# A minibinder against a DUF1818 domain-containing protein

The target was a DUF1818 domain-containing protein from Synechococcales.

Target sequence: MIQQEGPGWRLARDLRRNGFPFLIGGEFWAVELTEMEAKGLHALLIGLDQQHKLIRDQLMEEESITLELDQQEWWGCLEGTRDRWGLQVVLQGNGMQRRGLEGSWPPPAAQAFLAALRTVWD

Starting binder sequence: MKYKRLTEEKIKEIYEELKKRNKSEYPESEDEVTEVELDDYVFESTIWQTPSGPYLILKIYLKDGISLGNLGSPFSKNSLADIALKLLRIINR

Predicted starting complex, target first:
Amino acid sequence: MIQQEGPGWRLARDLRRNGFPFLIGGEFWAVELTEMEAKGLHALLIGLDQQHKLIRDQLMEEESITLELDQQEWWGCLEGTRDRWGLQVVLQGNGMQRRGLEGSWPPPAAQAFLAALRTVWD
Amino acid sequence: MKYKRLTEEKIKEIYEELKKRNKSEYPESEDEVTEVELDDYVFESTIWQTPSGPYLILKIYLKDGISLGNLGSPFSKNSLADIALKLLRIINR
Repeated sequence: MIQQEGPGWRLARDLRRNGFPFLIGGEFWAVELTEMEAKGLHALLIGLDQQHKLIRDQLMEEESITLELDQQEWWGCLEGTRDRWGLQVVLQGNGMQRRGLEGSWPPPAAQAFLAALRTVWD
Repeated sequence: MKYKRLTEEKIKEIYEELKKRNKSEYPESEDEVTEVELDDYVFESTIWQTPSGPYLILKIYLKDGISLGNLGSPFSKNSLADIALKLLRIINR
């Protein structure tokens, strides 16, 4: 079992939990994810982080930007400045299932959460 | 089976029924899964122990096993009914 947390974020992986081995969350909320959902979230957040890095040096210190991405069953949004940003994610339903997963992390919890997520499969 | 949108009236009815349940229907350890069936729904609850304390996680399924979502909050006297109300409203958007 892996458990990590800091101010405003949490991440756990417990392979003993049938079907939903991942926990993600913020200060007062948590949701469970399947392996596939966690991998999709990872791909989503990496994509948002990469888009932000491509434009980061073009932003003045106080300028804000909003980036959105759809990845697999996830929608995600990165919003903030060149050095401080937050994340919002929604696991999208297909009209018949699962619209009840959403989460958000303010800065700097968003960046810390993504850093932890990058290592959870190690 | 397709998810059918609930009226707010039905959501409140589910909330009140879940409130009637006592603490003995809550899981007490990470190895415990507790289920409550109401109408076409199954409300499954579990606990995650975290460094900051236990989280109560509620999952809602249709009777045929289709997952509608899940939500958790700190297990510090938050009721199953409180979490269910929040989750049903998120699902019902």

All structures and outcomes described here were computed from models of the complex, and none was measured.

## The binder's loops and their neighbours

The first candidate, bearing E30R and S52A, was predicted to stick to the target far worse than the starting design. Binder E30 had formed a salt bridge with target R17, whereas arginine paired with target D14 but lay near the like charge of target R16. Alanine kept the backbone hydrogen bond to target E5 but lacked serine's side-chain bond. Either change could have been costly.

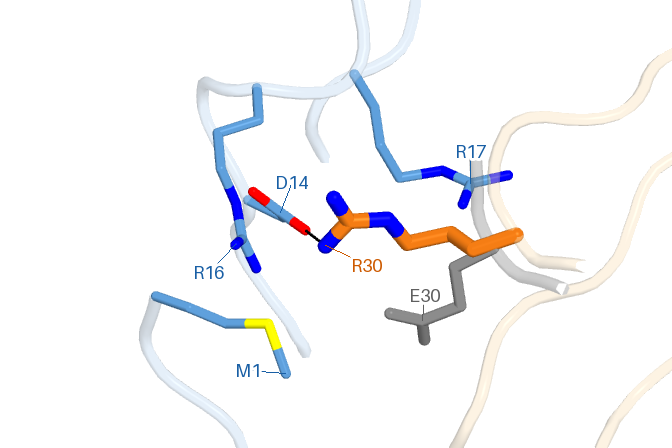
Binder E30R beside target D14, R16 and R17, with the old side chain gray, the new one orange and target residues blue. Each close-up shows one of several predicted models, with close polar atoms joined by dashes; a bond that most other predictions lack is treated as absent in the text.

The G53A and I66E variant engaged the target more strongly in the model than the starting design did. Binder position 53 made no steady contact either way, and glutamate packed against target Q97 as isoleucine had. Binder S52 gained a hydrogen bond to target R10, but the contacts did not reveal which replacement helped. This candidate became the current lead.

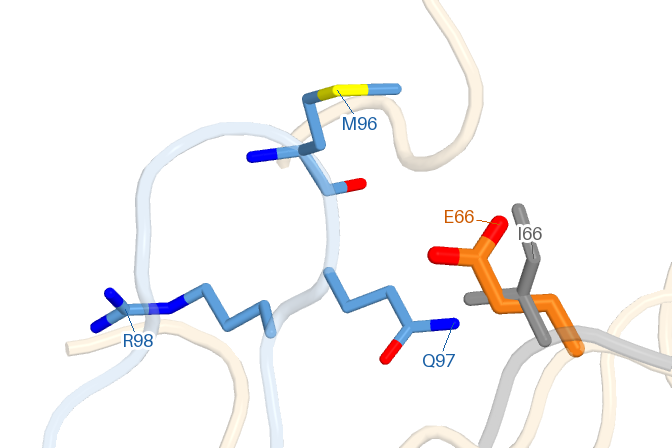
Binder I66E with target M96, Q97 and R98.

Once S73N and L87Y were introduced, predicted binding was far looser. Binder position 73 still only grazed target F28, and position 87 shifted its light contact from target G100 to R99. Binder K59 lost its packing on target F20, but such small changes did not explain so large a decline.

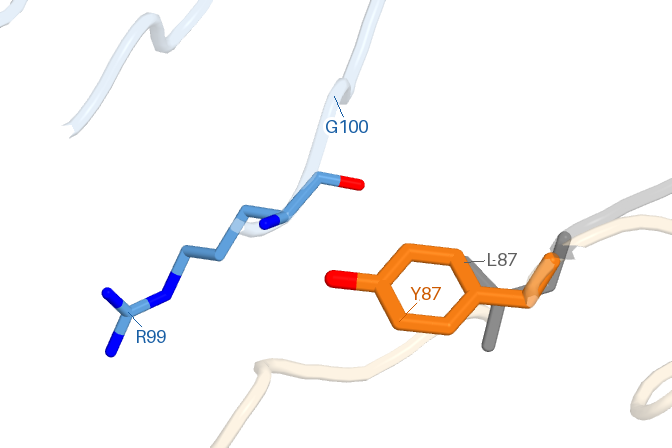
Binder L87Y with target R99 and G100.

The binder bearing T50A and P51S was expected to hold the target far less well than the current lead. Binder P51 had packed against target Q3 and E5, while serine offered a hydrogen bond to E5 instead. Alanine at 50 lost light contacts with target E5 and L23. Proline restricts the backbone, so its removal may have loosened the turn between the binder's second and third strands.

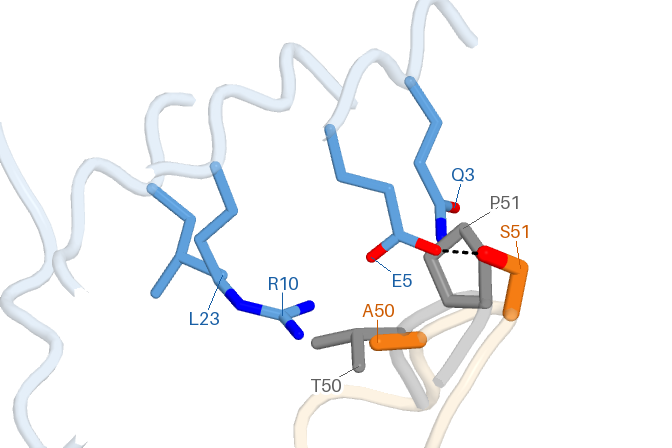
Binder P51S and T50A with target Q3, E5, R10 and L23.

## Around the target's Q97–G100 loop

The T46V and I91M variant was computed to engage the target about as strongly as the current lead, which was retained. Valine, similar in shape to threonine, still only brushed target E32, and now R17 too. Binder position 91 lost its backbone hydrogen bond to target R98, which appeared dispensable here.

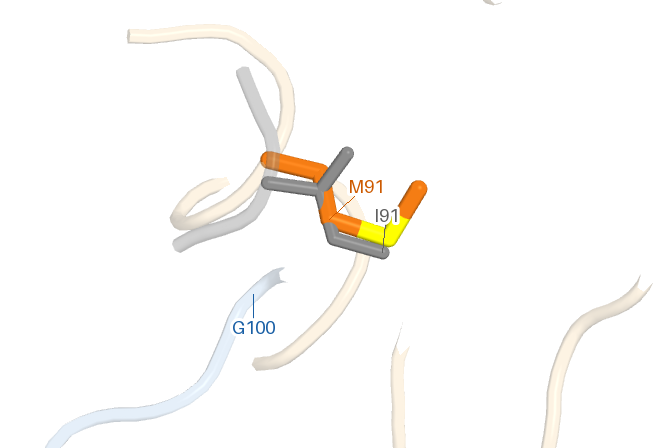
Binder I91M with target G100.

With E66R and S67T, predicted binding remained much as before, and the lead was unchanged. Arginine hydrogen-bonded to target Q97, where glutamate had packed. Threonine gave up serine's hydrogen bond to target R99 and rested against target F20. Tolerance of the charge reversal suggested that binder position 66 did not require an acid.

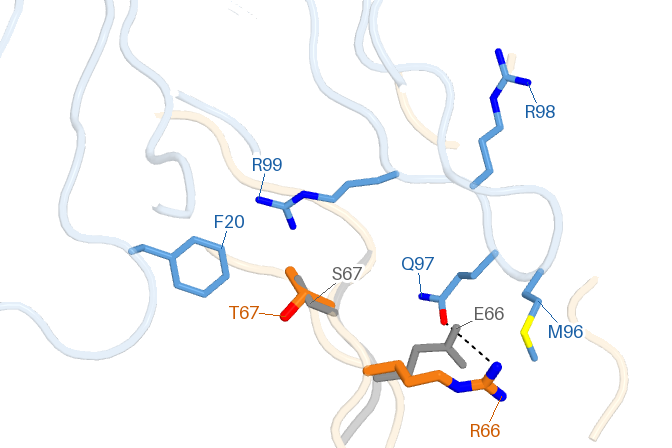
Binder S67T and E66R with target F20 and M96 to R99.

The candidate carrying L68V and I90P adhered far worse in the prediction than the current lead. Binder L68 had shared a backbone hydrogen bond with target G100, and binder I90 had packed on target G100 and E102. Both new residues made only glancing contacts. Proline lacks an amide hydrogen and may have distorted the binder's second helix, although the two effects were not separated.

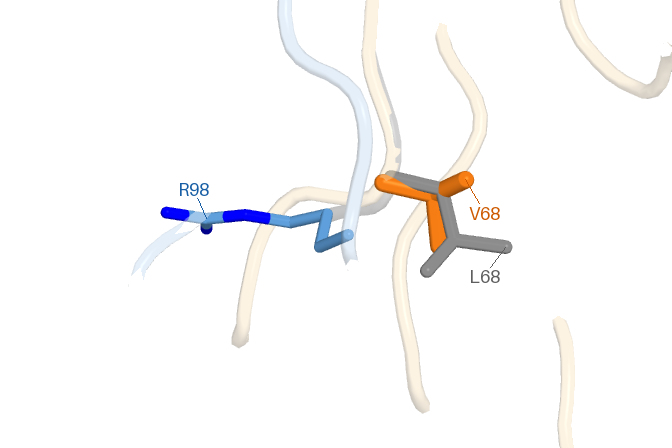
Binder L68V with target R98.

The G69V and K77S variant was predicted to engage the target far less strongly, and the model could not place it reliably. Binder G69 had lain close to target R99, G100 and L101, and binder K77 had packed on target F28. A branched side chain at 69 may have crowded the target, and serine may have been too short to reach F28.

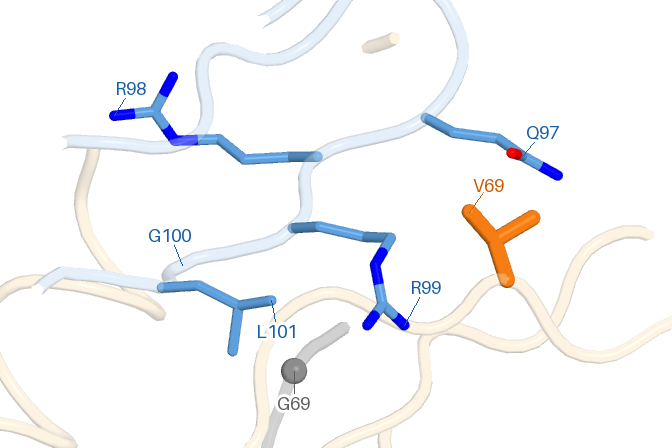
Binder G69V laid onto the earlier design's pose, with target Q97 to L101.

## The hairpin turn and the strand edge

Once E30D and S52N were in place, the modelled binder held the target more loosely. Aspartate, one carbon shorter than glutamate, lost the salt bridge to target R17. Asparagine still hydrogen-bonded to target E5 but lost serine's backbone bond to it and the bond to target R10. Retaining charge and polarity was apparently insufficient without the original geometry.

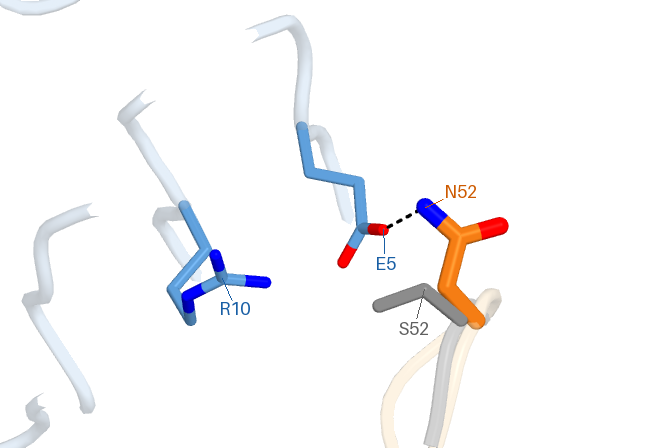
Binder S52N with target E5 and R10.

The binder bearing Y55E and G72N was expected to stick far worse than the current lead, and its position on the target was uncertain. Binder Y55 had hydrogen-bonded to target R10 and packed on R10 and A30, and glutamate had no ring to do that packing. Binder G72 had paired backbone to backbone with target A30, where an added side chain may not have fitted.

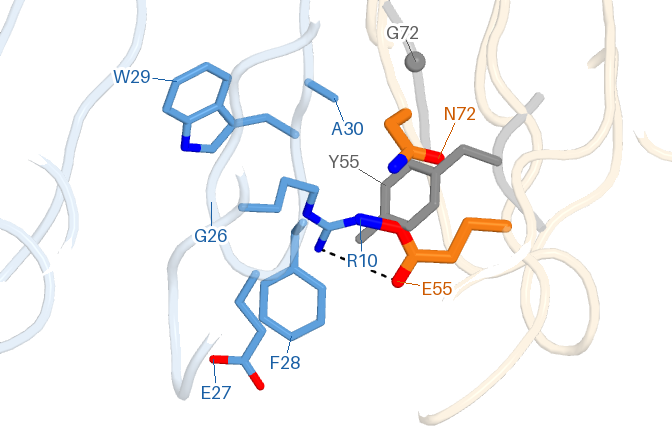
Binder Y55E and G72N with target R10 and G26 to A30.

The P51A and R93W variant engaged the target far less strongly in the calculation. Alanine kept the packing on target E5 but lost that on Q3, and binder Q49 lost its backbone bond to Q3. Tryptophan forfeited arginine's salt bridge with target E102 and its backbone bond to target R98. The decline again fitted a role for proline, without isolating it.

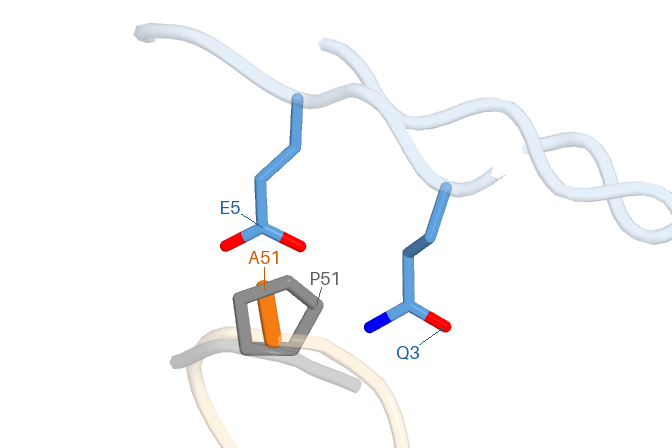
Binder P51A with target Q3 and E5.

## The strands facing target R17, F20 and E32

Once Q49L and K59R were introduced, the binder was predicted to bind more tightly. Leucine preserved the bond to target Q3, which ran through the backbone. Arginine kept lysine's packing on target F20 and salt bridge with target E32, despite lying near target R17, and binder T46 gained a hydrogen bond to R17. The broad guanidinium group may have suited an aromatic and an acidic neighbour, but leucine could also have contributed. This candidate became the current lead.

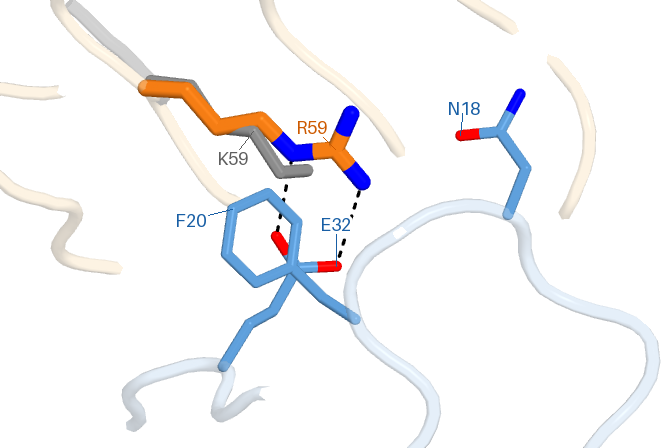
Binder K59R with target N18, F20 and E32.

The candidate with Y61F and N92K was computed to stick about as well as the current lead and was not carried forward. Phenylalanine packed against target F20, which tyrosine had only grazed, and binder position 92 remained without a steady partner. The added aromatic contact brought no evident net benefit.

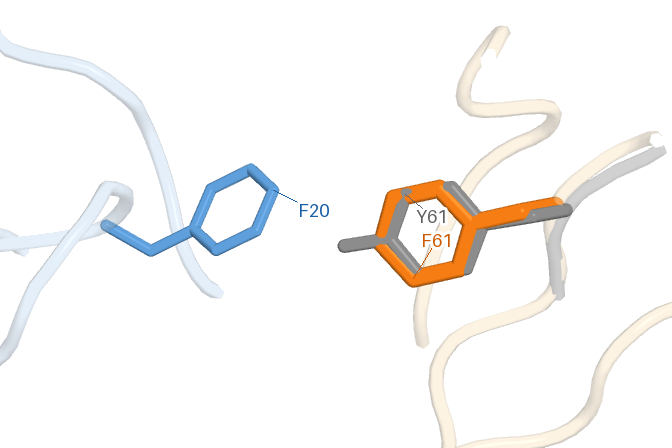
Binder Y61F with target F20.

The S67D and L71W variant matched the current lead in predicted strength and was also set aside. Aspartate formed a salt bridge and a backbone hydrogen bond with target R99, and tryptophan packed on target W29 and V31. Meanwhile, binder I90 lost its packing, and binder R89 took over from R93 in pairing with target E102. The gains and losses may have cancelled.

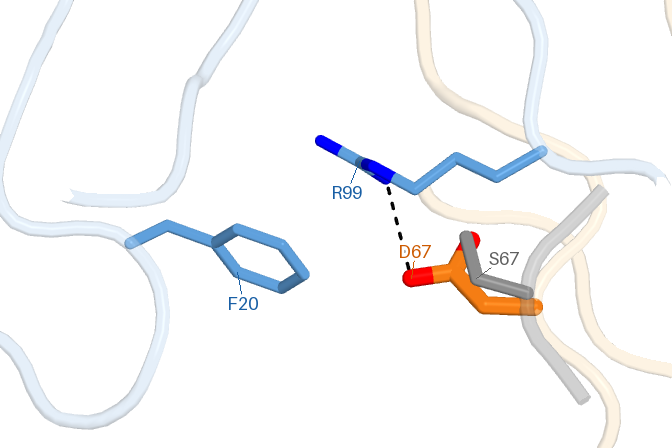
Binder S67D with target F20 and R99.

With T46I and Y55V, modelled binding became looser. Isoleucine could not keep threonine's hydrogen bond to target R17. Valine packed on target L23 but lost tyrosine's contacts with target R10, A30 and the E27 backbone. Since valine had been tolerated at binder position 46 in the earlier lead, losing the tyrosine was the likelier cause.

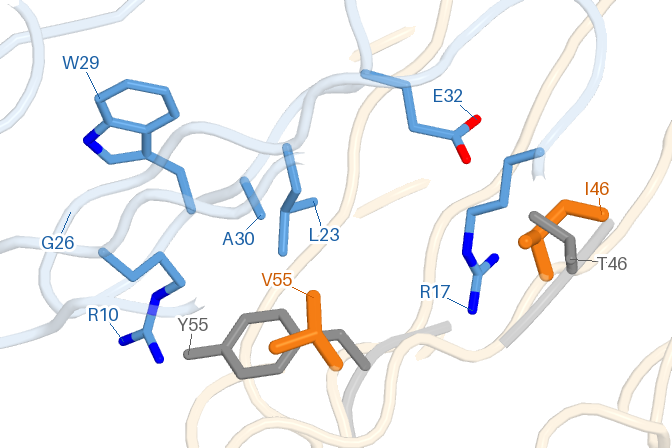
Binder Y55V and T46I with target R10, R17, L23, A30 and E32.

The binder bearing I47Y and G72Y was predicted to stick far worse than the current lead, with no dependable bound arrangement. Binder I47 had made a backbone hydrogen bond to target R17, and binder G72 one to target A30. Both candidates that replaced G72 thus lacked a reliable pose, suggesting little room there, though each carried a second replacement.

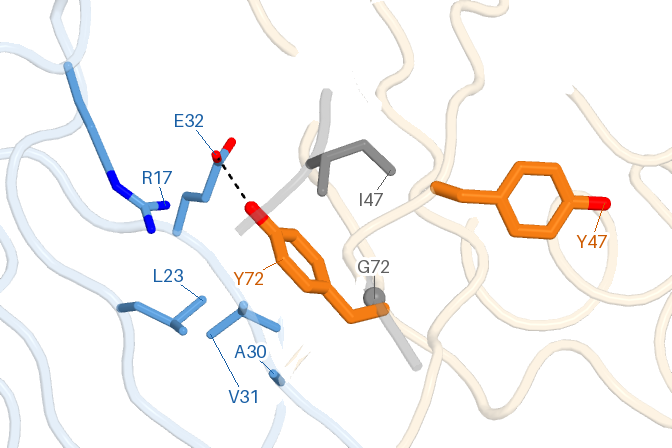
Binder G72Y and I47Y with target R17, L23, A30, V31 and E32.

The E30V and W48D variant was expected to engage the target far less strongly. Binder W48 had packed against target A12, D14, R17, F22, L23 and E32, and hydrogen-bonded to E32. Aspartate formed a salt bridge with R17 but abandoned this broad packing and brought a like charge near E32. Valine lost the salt bridge from binder position 30 to R17. A new ion pair was probably a poor substitute for the large indole ring.

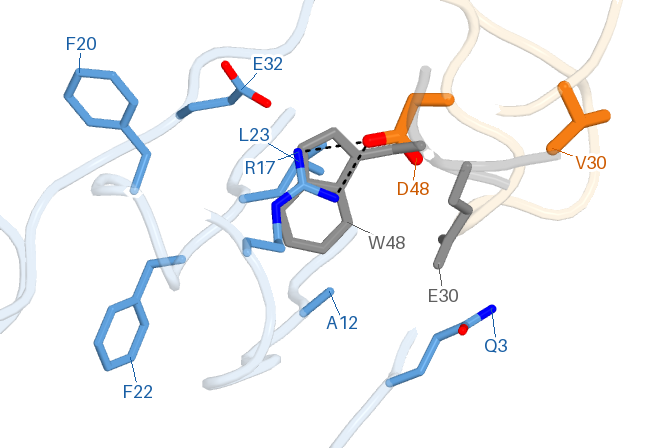
Binder W48D and E30V with target A12, R17, F22, L23 and E32.

Once R59Y and E66Y were introduced, predicted binding was looser than for the current lead. Tyrosine at binder position 59 still packed on target F20 but met target E32 with packing and a hydrogen bond instead of a salt bridge. Tyrosine at 66 packed on target Q97 as before, so the lost positive charge was the more plausible explanation.

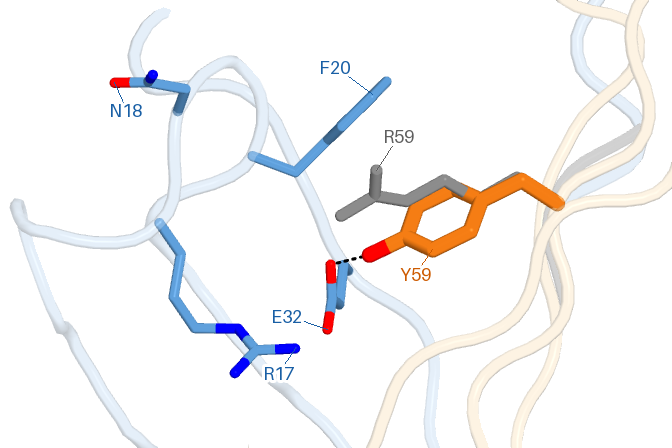
Binder R59Y with target R17, N18, F20 and E32.

## The complete interface

The best design carried Q49L, G53A, K59R and I66E. It had a confidently modelled interface and was predicted to bind far better than the starting design.

Final binder sequence: MKYKRLTEEKIKEIYEELKKRNKSEYPESEDEVTEVELDDYVFESTIWLTPSAPYLILRIYLKDGESLGNLGSPFSKNSLADIALKLLRIINR

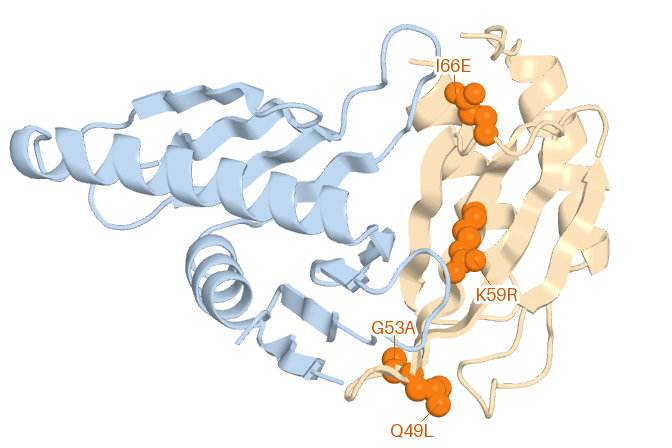
The final complex, with the target pale blue, the binder pale orange and side chains that differ from the start as orange spheres.

Because replacements came in pairs, the preferences at single positions remained inferences. The predictions favored a binder with tryptophan at 48 against the target's A12, F22 and L23 patch, tyrosine at 55 against target R10 and A30, and a positive side chain at 59 between target F20 and E32. They also favored glutamate at 30 for target R17, and proline and serine at 51 and 52 beside target Q3 and E5. Along the binder's fourth strand, they favored keeping L68, G69 and G72, with backbone bonds to target G100 and A30.

Binder positions 61, 66, 67, 71, 91 and 92 accepted some variation. The changes to avoid, according to the predictions, were adding side chains at G69 or G72, removing the rings at 48, 51 or 55, placing proline in the second helix, and giving up the salt bridges to target R17 and E32.